Interviewer: The target is a RimI-like ribosomal protein S18 acetylase from Rhizobiaceae: MTARPIQTGAPVAIEYLETYPNLIHVCASWSFGQWGCQSDGSYEQTTREFEAATKSSMPLTLIATQDGKPVGMITLGEHDFEGRPDLSPWLKSLYVHPFHRNKGIASLLIEGLEHEALRLGCKSLYLTTEDAKYLYEKSGWKEIDRVRTPYGEAALMKKVLPTIALA

The starting minibinder is: DDDDDDADAMIERMKRLWALLERAVDDDDDDEAAIAALNEEMAALMRRMSKATMRRLASEDPSMRSALYLALGPYWQQ

Computed backbone of the complex, before any changes:
């Protein structure tokens, strides 16, 4: 709690999308608007991907809420960047509503996803980012390559996820 | 919340152990004995640390924060 980014305003909660299926359409709208309309995807396919979210396995989508309203999302998935189908799992679909940006919400979502990846036994995580490399570097992610995605040149980043066992 | 008298030394040692653990887990040479020894040393150090020192560690080194939250579950969620 004291180790988390400082928040201004009402507390932000991190929730599982599986617990709030009425928010699937919000996630699908954000994802399709941000990425899907620039690719071969359809809104319906995007919706089905979020409908598959669970708490117990991948895909797993976390929602940030503030004052009972959804303000952001993040997904832990088995697949993402088509140029490296050999890598898994992935941090994907990180989105914070524009009116709520620069308030530490992205960092809360990243931390929540990393905690879930550790809980699920993942040894490492991957992502691509066009313009947010420094956000991830501050959390211990390292660039391992530069790649071309449909959205432009991006850093391919990795975070190793060791566990600490307490007696 | 009081820090430990040797909080700076504990934090520095945890950062060193964490870096070694990250390397050991990342290597394909997955040396189980080395990983287990690093985990035990880190766990022993964490059992000596106050909550204030642990909060400070998590604040100074975000790279291990998620693993600390997982390991400290009941302690961290008060």
């Amino acid at each position: 709690m004291t180790a988390r980014p400082i928040q201004t305003g009402a507390p932000v909660a991190i929730e599982y999308l599986e617990t709030y299926p009425n928010l699937i359409h919000v996630c699908a709208s954000w994802s399709f608007g941000q990425w899907g309309c620039q690719s071969d995807g359809s809104y319906e396919q995007t919706t089905r991907e979020f409908e598959a979210a669970t708490k117990s396995s991948m895909p797993l989508t976390l929602i940030a809420t503030q004052d009972g309203k959804p303000v952001g999302m993040i997904t832990l998935g088995e697949h993402d960047f088509e140029g490296r189908p050999d890598l898994s799992p992935w941090l994907k679909s990180l989105y914070v509503h524009p009116f709520h940006r620069n308030k530490g919400i992205a960092s809360l979502l990243i931390e929540g996803l990393e905690h879930e990846a550790l809980r699920l036994g993942c040894k490492s995580l991957y992502l691509t980012t066009e313009d947010a490399k420094y956000l991830y570097e501050k959390s211990g992610w390292k660039e391992i390559d530069r790649v071309r995605t449909p959205y432009g040149e991006a850093a391919l980043m990795k975070k190793v996820l060791p566990t600490i066992a307490l007696a | 919340d009081d820090d430990d008298d040797d909080a700076d030394a504990m934090i520095e040692r945890m950062k060193r152990l964490w870096a070694l653990l990250e390397r050991a887990v990342d290597d394909d040479d997955d040396d189980e004995a080395a990983i287990a020894a690093l985990n035990e040393e880190m766990a022993a150090l964490m059992r000596r640390m106050s909550k204030a020192t642990m909060r400070r560690l998590a604040s100074e080194d975000p790279s291990m924060r998620s693993a600390l939250y997982l390991a400290l579950g009941p302690y961290w969620q008060q």

Where does it sit?

Designer: Binder helices 1, 2 and 4 gather around the target's C-terminal strand and tail, from Lys158 to Leu166. Helix 4 also meets the target helix bearing Glu111, Glu114, His115 and Leu118. These structures and binding effects are all predictions and may be mistaken.

Interviewer: Binder Trp18, in helix 1, rests on target Pro162 and Ile164. Is predicted binding gained or reduced with Trp18Phe?

Designer: Gained, by a lot, making this the incumbent. The pose shifts, and Phe18 lies against target Val160 and Pro162. Binder Leu21 and Glu22 reach Val160, and Val25's backbone hydrogen-bonds to target Lys158, although Asp26 loses its salt bridge there. The smaller ring probably lets the helix settle along the strand.

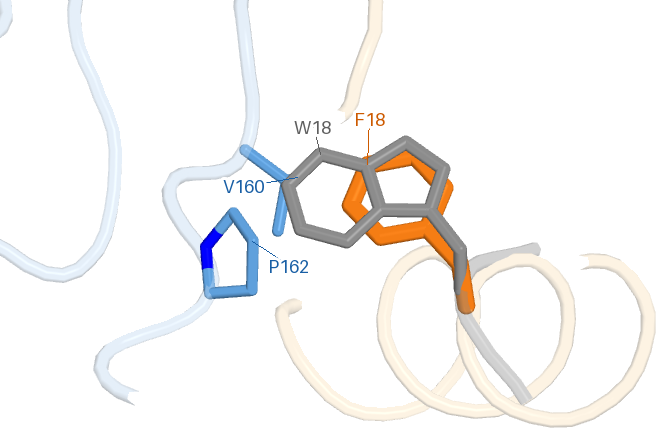
Trp18Phe beside target Val160 and Pro162, with the old side chain gray, the new one orange and target residues blue. In every panel, a dashed line is a polar contact in that particular model; only those that persist from model to model count as bonds in the text.

Interviewer: Binder Met46, in helix 2, touches target Ile164. Is modelled binding preserved, improved or reduced following Met46Ala?

Designer: Improved, so we keep it. Alanine only grazes Ile164 and Leu166, but binder Arg47 now hydrogen-bonds to target Ala165's backbone and leans on Leu166. Removing bulk may make room for the tail.

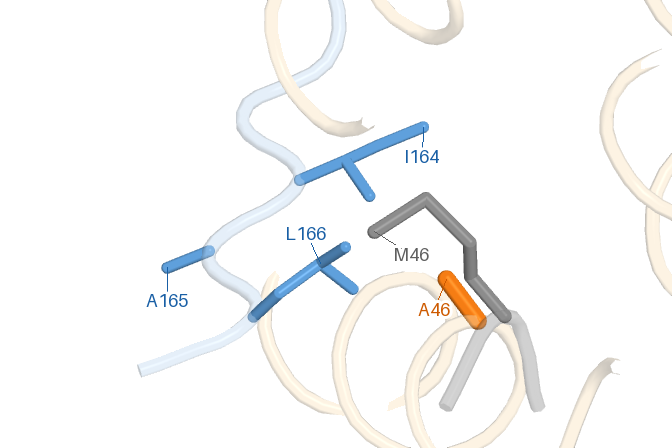
Met46Ala with target Ile164, Ala165 and Leu166.

Interviewer: In binder helix 4, Ala71 nestles against target Ile164 and Leu166. Gain, loss or no change from Ala71Val?

Designer: A large predicted loss. Valine touches Ala165 instead, and binder Arg47 and Met54 lose their hold on the tail. The branched side chain probably crowds it out of place.

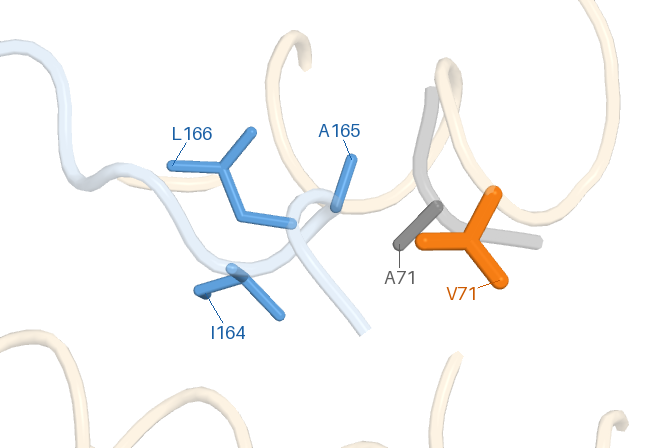
Ala71Val with target Ile164, Ala165 and Leu166.

Interviewer: Gln77, near the binder's end, has no lasting target contact. Does Gln77Trp make it bind better?

Designer: Yes, predicted binding goes up, and this becomes the incumbent. Tryptophan finds no lasting contact either, so the contacts don't explain the gain.

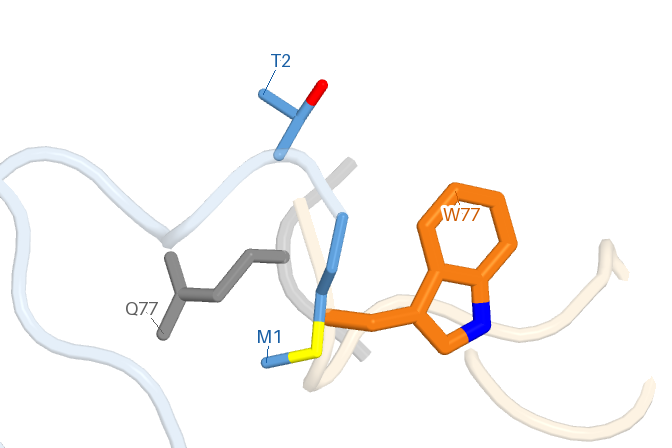
Gln77Trp with target Met1 and Thr2.

Interviewer: Back to binder Ala71, against target Ile164 and Leu166. Is Ala71Ser an upgrade over the incumbent?

Designer: No, it's a predicted downgrade. Serine just brushes Ile164 and Ala165, and binder Arg47 again lets go of the tail. Taken with valine, that suggests this spot needs something both tiny and nonpolar.

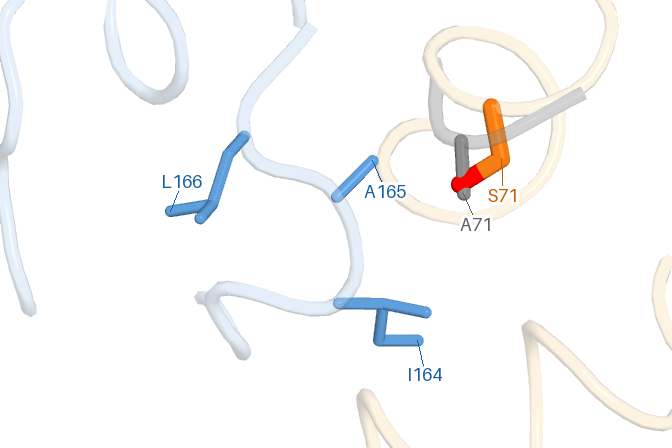
Ala71Ser with target Ile164, Ala165 and Leu166.

Interviewer: Tyr75, in the binder's closing loop, hydrogen-bonds to target Glu111 and lies against it and His115. Does the Tyr75Arg mutant hold on more tightly?

Designer: Seemingly not; its modelled grip stays similar, so tyrosine stays. Arginine only skims His115, which suggests that tyrosine's contacts contribute little.

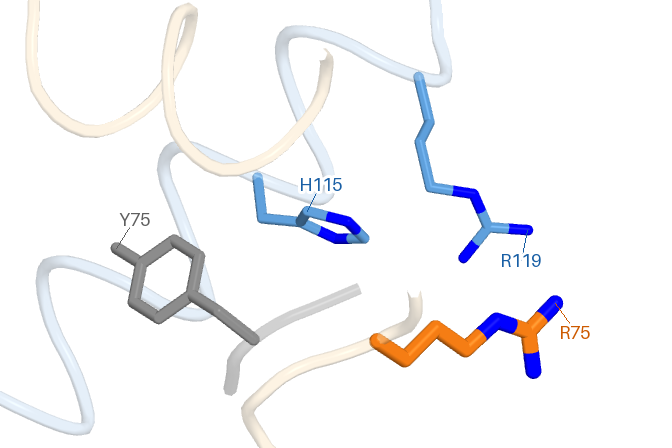
Tyr75Arg with target His115 and Arg119.

Interviewer: Binder Phe18 sits on target Val160 and Pro162. Is computed binding gained or reduced with the reversal, Phe18Trp?

Designer: Sharply reduced. Tryptophan returns to Pro162 and Ile164, while binder Ala43 loses the tail and Ala67 leaves target Leu118. The larger ring seems to disturb how the other helices sit.

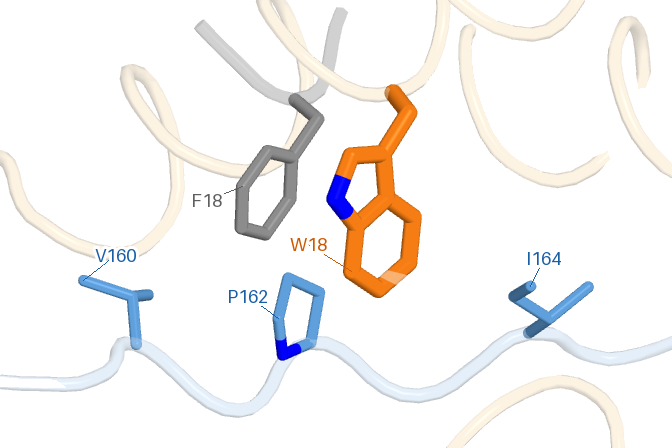
Phe18Trp with target Val160, Pro162 and Ile164.

Interviewer: With that same phenylalanine on Val160 and Pro162, is binding preserved, improved or reduced following Phe18Ala?

Designer: Greatly reduced in the prediction, which yields no reliable binding arrangement. A methyl group probably leaves this hydrophobic patch unfilled. Phenylalanine appears to fit between too much bulk and too little.

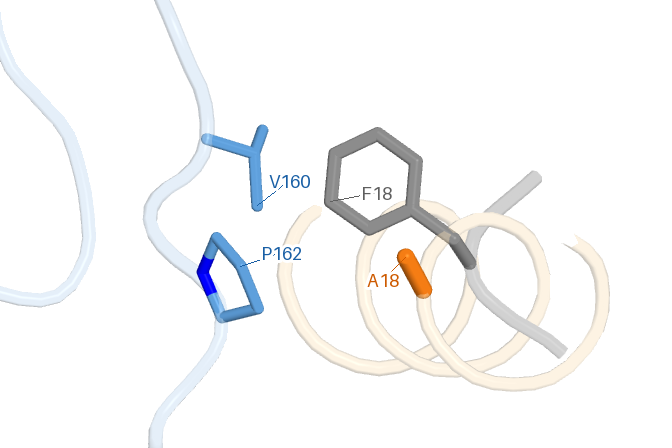
Phe18Ala with target Val160 and Pro162.

Interviewer: Binder Leu21, a turn along helix 1, also covers target Val160 and Pro162. Gain, loss or no change from Leu21Pro?

Designer: A heavy predicted loss, with no trustworthy placement on the target. Proline lacks the backbone NH a helix needs, so it probably distorts helix 1 as well as removing leucine's packing.

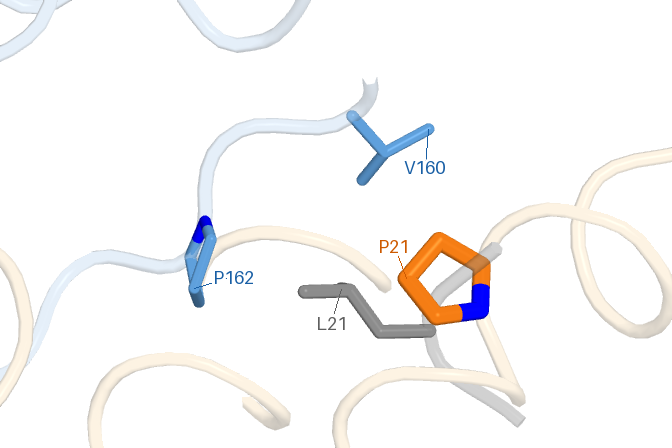
Leu21Pro with target Val160 and Pro162.

Interviewer: Binder Ser66, in helix 4, hydrogen-bonds to target Glu114 and, through its backbone, His115. Does Ser66Leu improve binding?

Designer: No, it's predicted to bind worse. Leucine spreads across target Glu111, Glu114, His115 and Leu118, but serine's hydrogen bonds go, as does binder Pro62's backbone bond to target Lys159. A greasy side chain probably suits these glutamates less than a small hydroxyl, despite touching more.

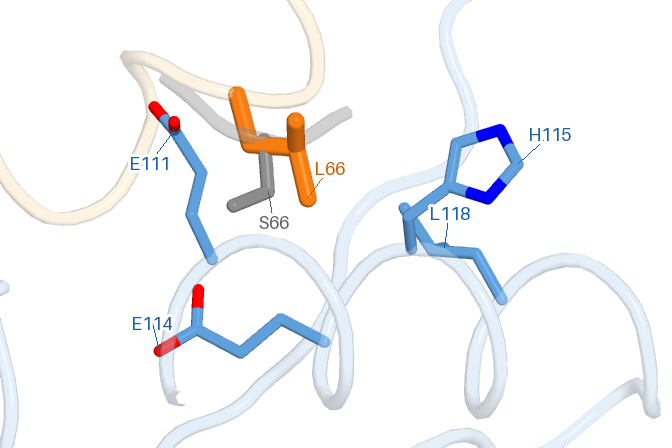
Ser66Leu with target Glu111, Glu114, His115 and Leu118.

Interviewer: Val25, in the loop after binder helix 1, touches target Val160 and bonds to Lys158 through its backbone. Is Val25Ile an upgrade?

Designer: No, it's a sideways move in the prediction, and we keep valine. Isoleucine trades Val160 for target Lys123 and retains the backbone bond, which may be what counts here.

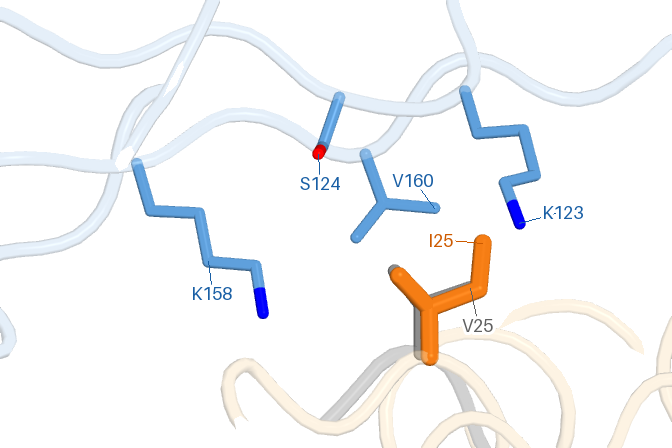
Val25Ile with target Lys123, Ser124, Lys158 and Val160.

Interviewer: Binder Tyr75 again, against target Glu111 and His115. Does the Tyr75Asp mutant hold on more tightly?

Designer: Seemingly not; the predicted grip is much the same, and the incumbent stands. Aspartate makes no persistent contact. With either charge tolerated, this position looks peripheral.

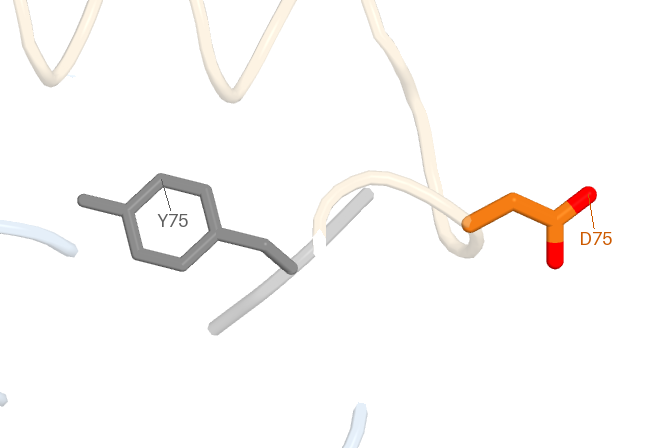
Tyr75Asp, with no target residue near enough to draw.

Interviewer: Binder Glu22, in helix 1, forms a salt bridge with target Lys142 and touches Val160. Is predicted binding gained or reduced with Glu22Ile?

Designer: Much reduced. Isoleucine contacts Val160 and Pro162, but the bridge is gone and the pose moves. Binder Phe18 and Leu21 leave Val160, and Val25 loses its bond to target Lys158, though Asp26 regains a bridge there. The Glu22 charge pair probably keeps helix 1 in register.

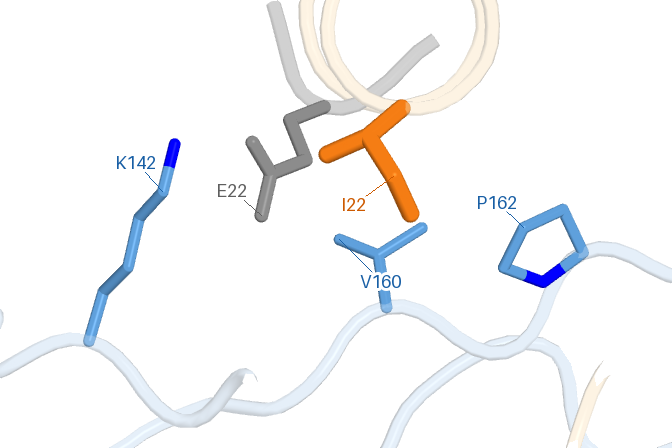
Glu22Ile with target Lys142, Val160 and Pro162.

Interviewer: Binder Ala46 hardly reaches target Ile164 and Leu166. Is modelled binding preserved, improved or reduced following Ala46Met?

Designer: Reduced. Methionine touches Ile164 again, but binder Arg47 loses Ala165 and Leu166. That mirrors the earlier swap and supports the idea that the tail needs space here.

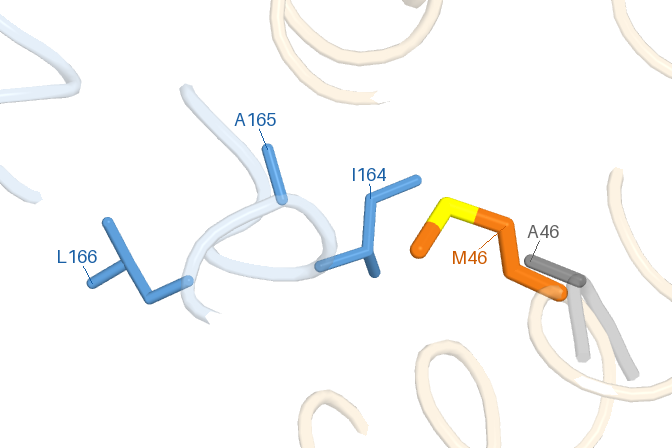
Ala46Met with target Ile164, Ala165 and Leu166.

Interviewer: Binder Ala67, in helix 4, lies against target Leu118 and Pro162. Gain, loss or no change from Ala67Leu?

Designer: A large computed loss. Leucine keeps Pro162 but swaps Leu118 for Ile164. Binder Pro62 leaves target Gly140, and Arg47 leaves Leu166. The extra bulk probably wedges a close-fitting surface apart.

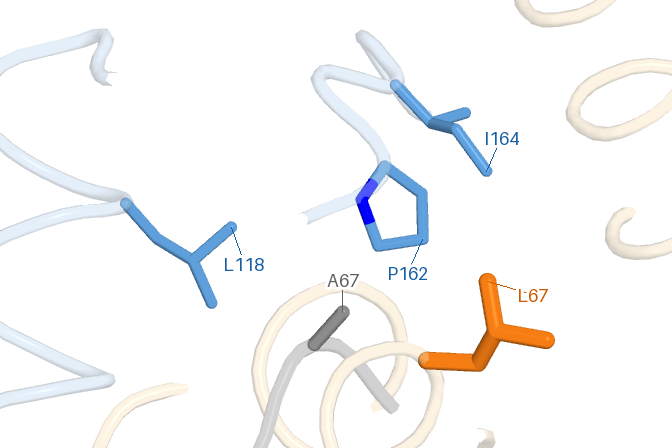
Ala67Leu with target Leu118, Pro162 and Ile164.

Interviewer: The binder's terminal Gln78 has no stable target contact. Does Gln78Tyr make it bind better?

Designer: No, predicted binding stays about the same, so glutamine remains. Tyrosine touches target Ala3, but contact between two probably mobile chain ends may be worth little.

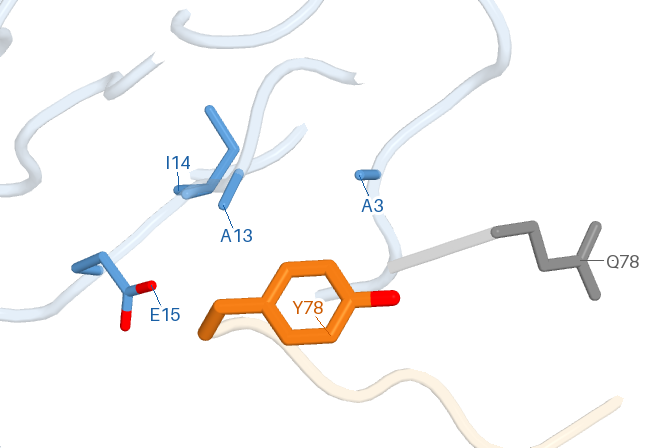
Gln78Tyr with target Ala3, Ala13, Ile14 and Glu15.

Interviewer: Which design comes out best?

Designer: Trp18Phe + Met46Ala + Gln77Trp, which has a confidently modelled interface and is predicted to bind far better than the start: DDDDDDADAMIERMKRLFALLERAVDDDDDDEAAIAALNEEMAALARRMSKATMRRLASEDPSMRSALYLALGPYWWQ

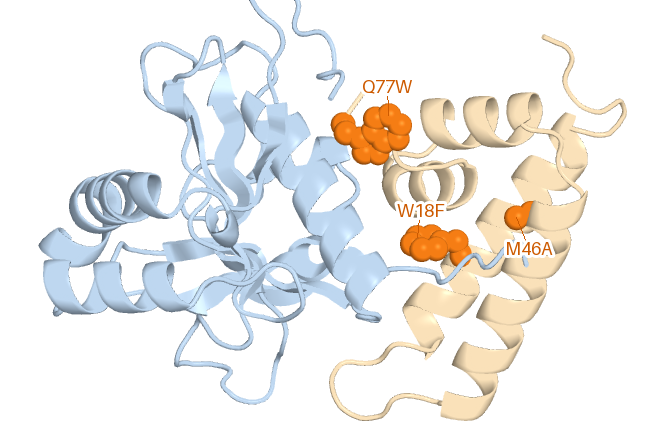
The final complex, with the target pale blue, the binder pale orange and the changed side chains as orange spheres.

Interviewer: So what does this target want from a binder?

Designer: The predictions favor hydrophobic cover for target Val160 and Pro162, from phenylalanine at binder position 18 and leucine at 21 in an unbroken helix. They favor polar partners around that patch: binder Glu22 for target Lys142, Val25's backbone for Lys158, and Ser66 for Glu114. Alanines at binder positions 46, 67 and 71 appear to leave room for the target's tail, where binder Arg47 meets Ala165 and Leu166.

Binder positions 75 and 78 look tolerant, and Trp77 is favored for no clear reason. The predictions argue against enlarging those alanines, making 71 polar, putting tryptophan or alanine at 18 or proline at 21, and trading Glu22 or Ser66 for hydrophobic side chains.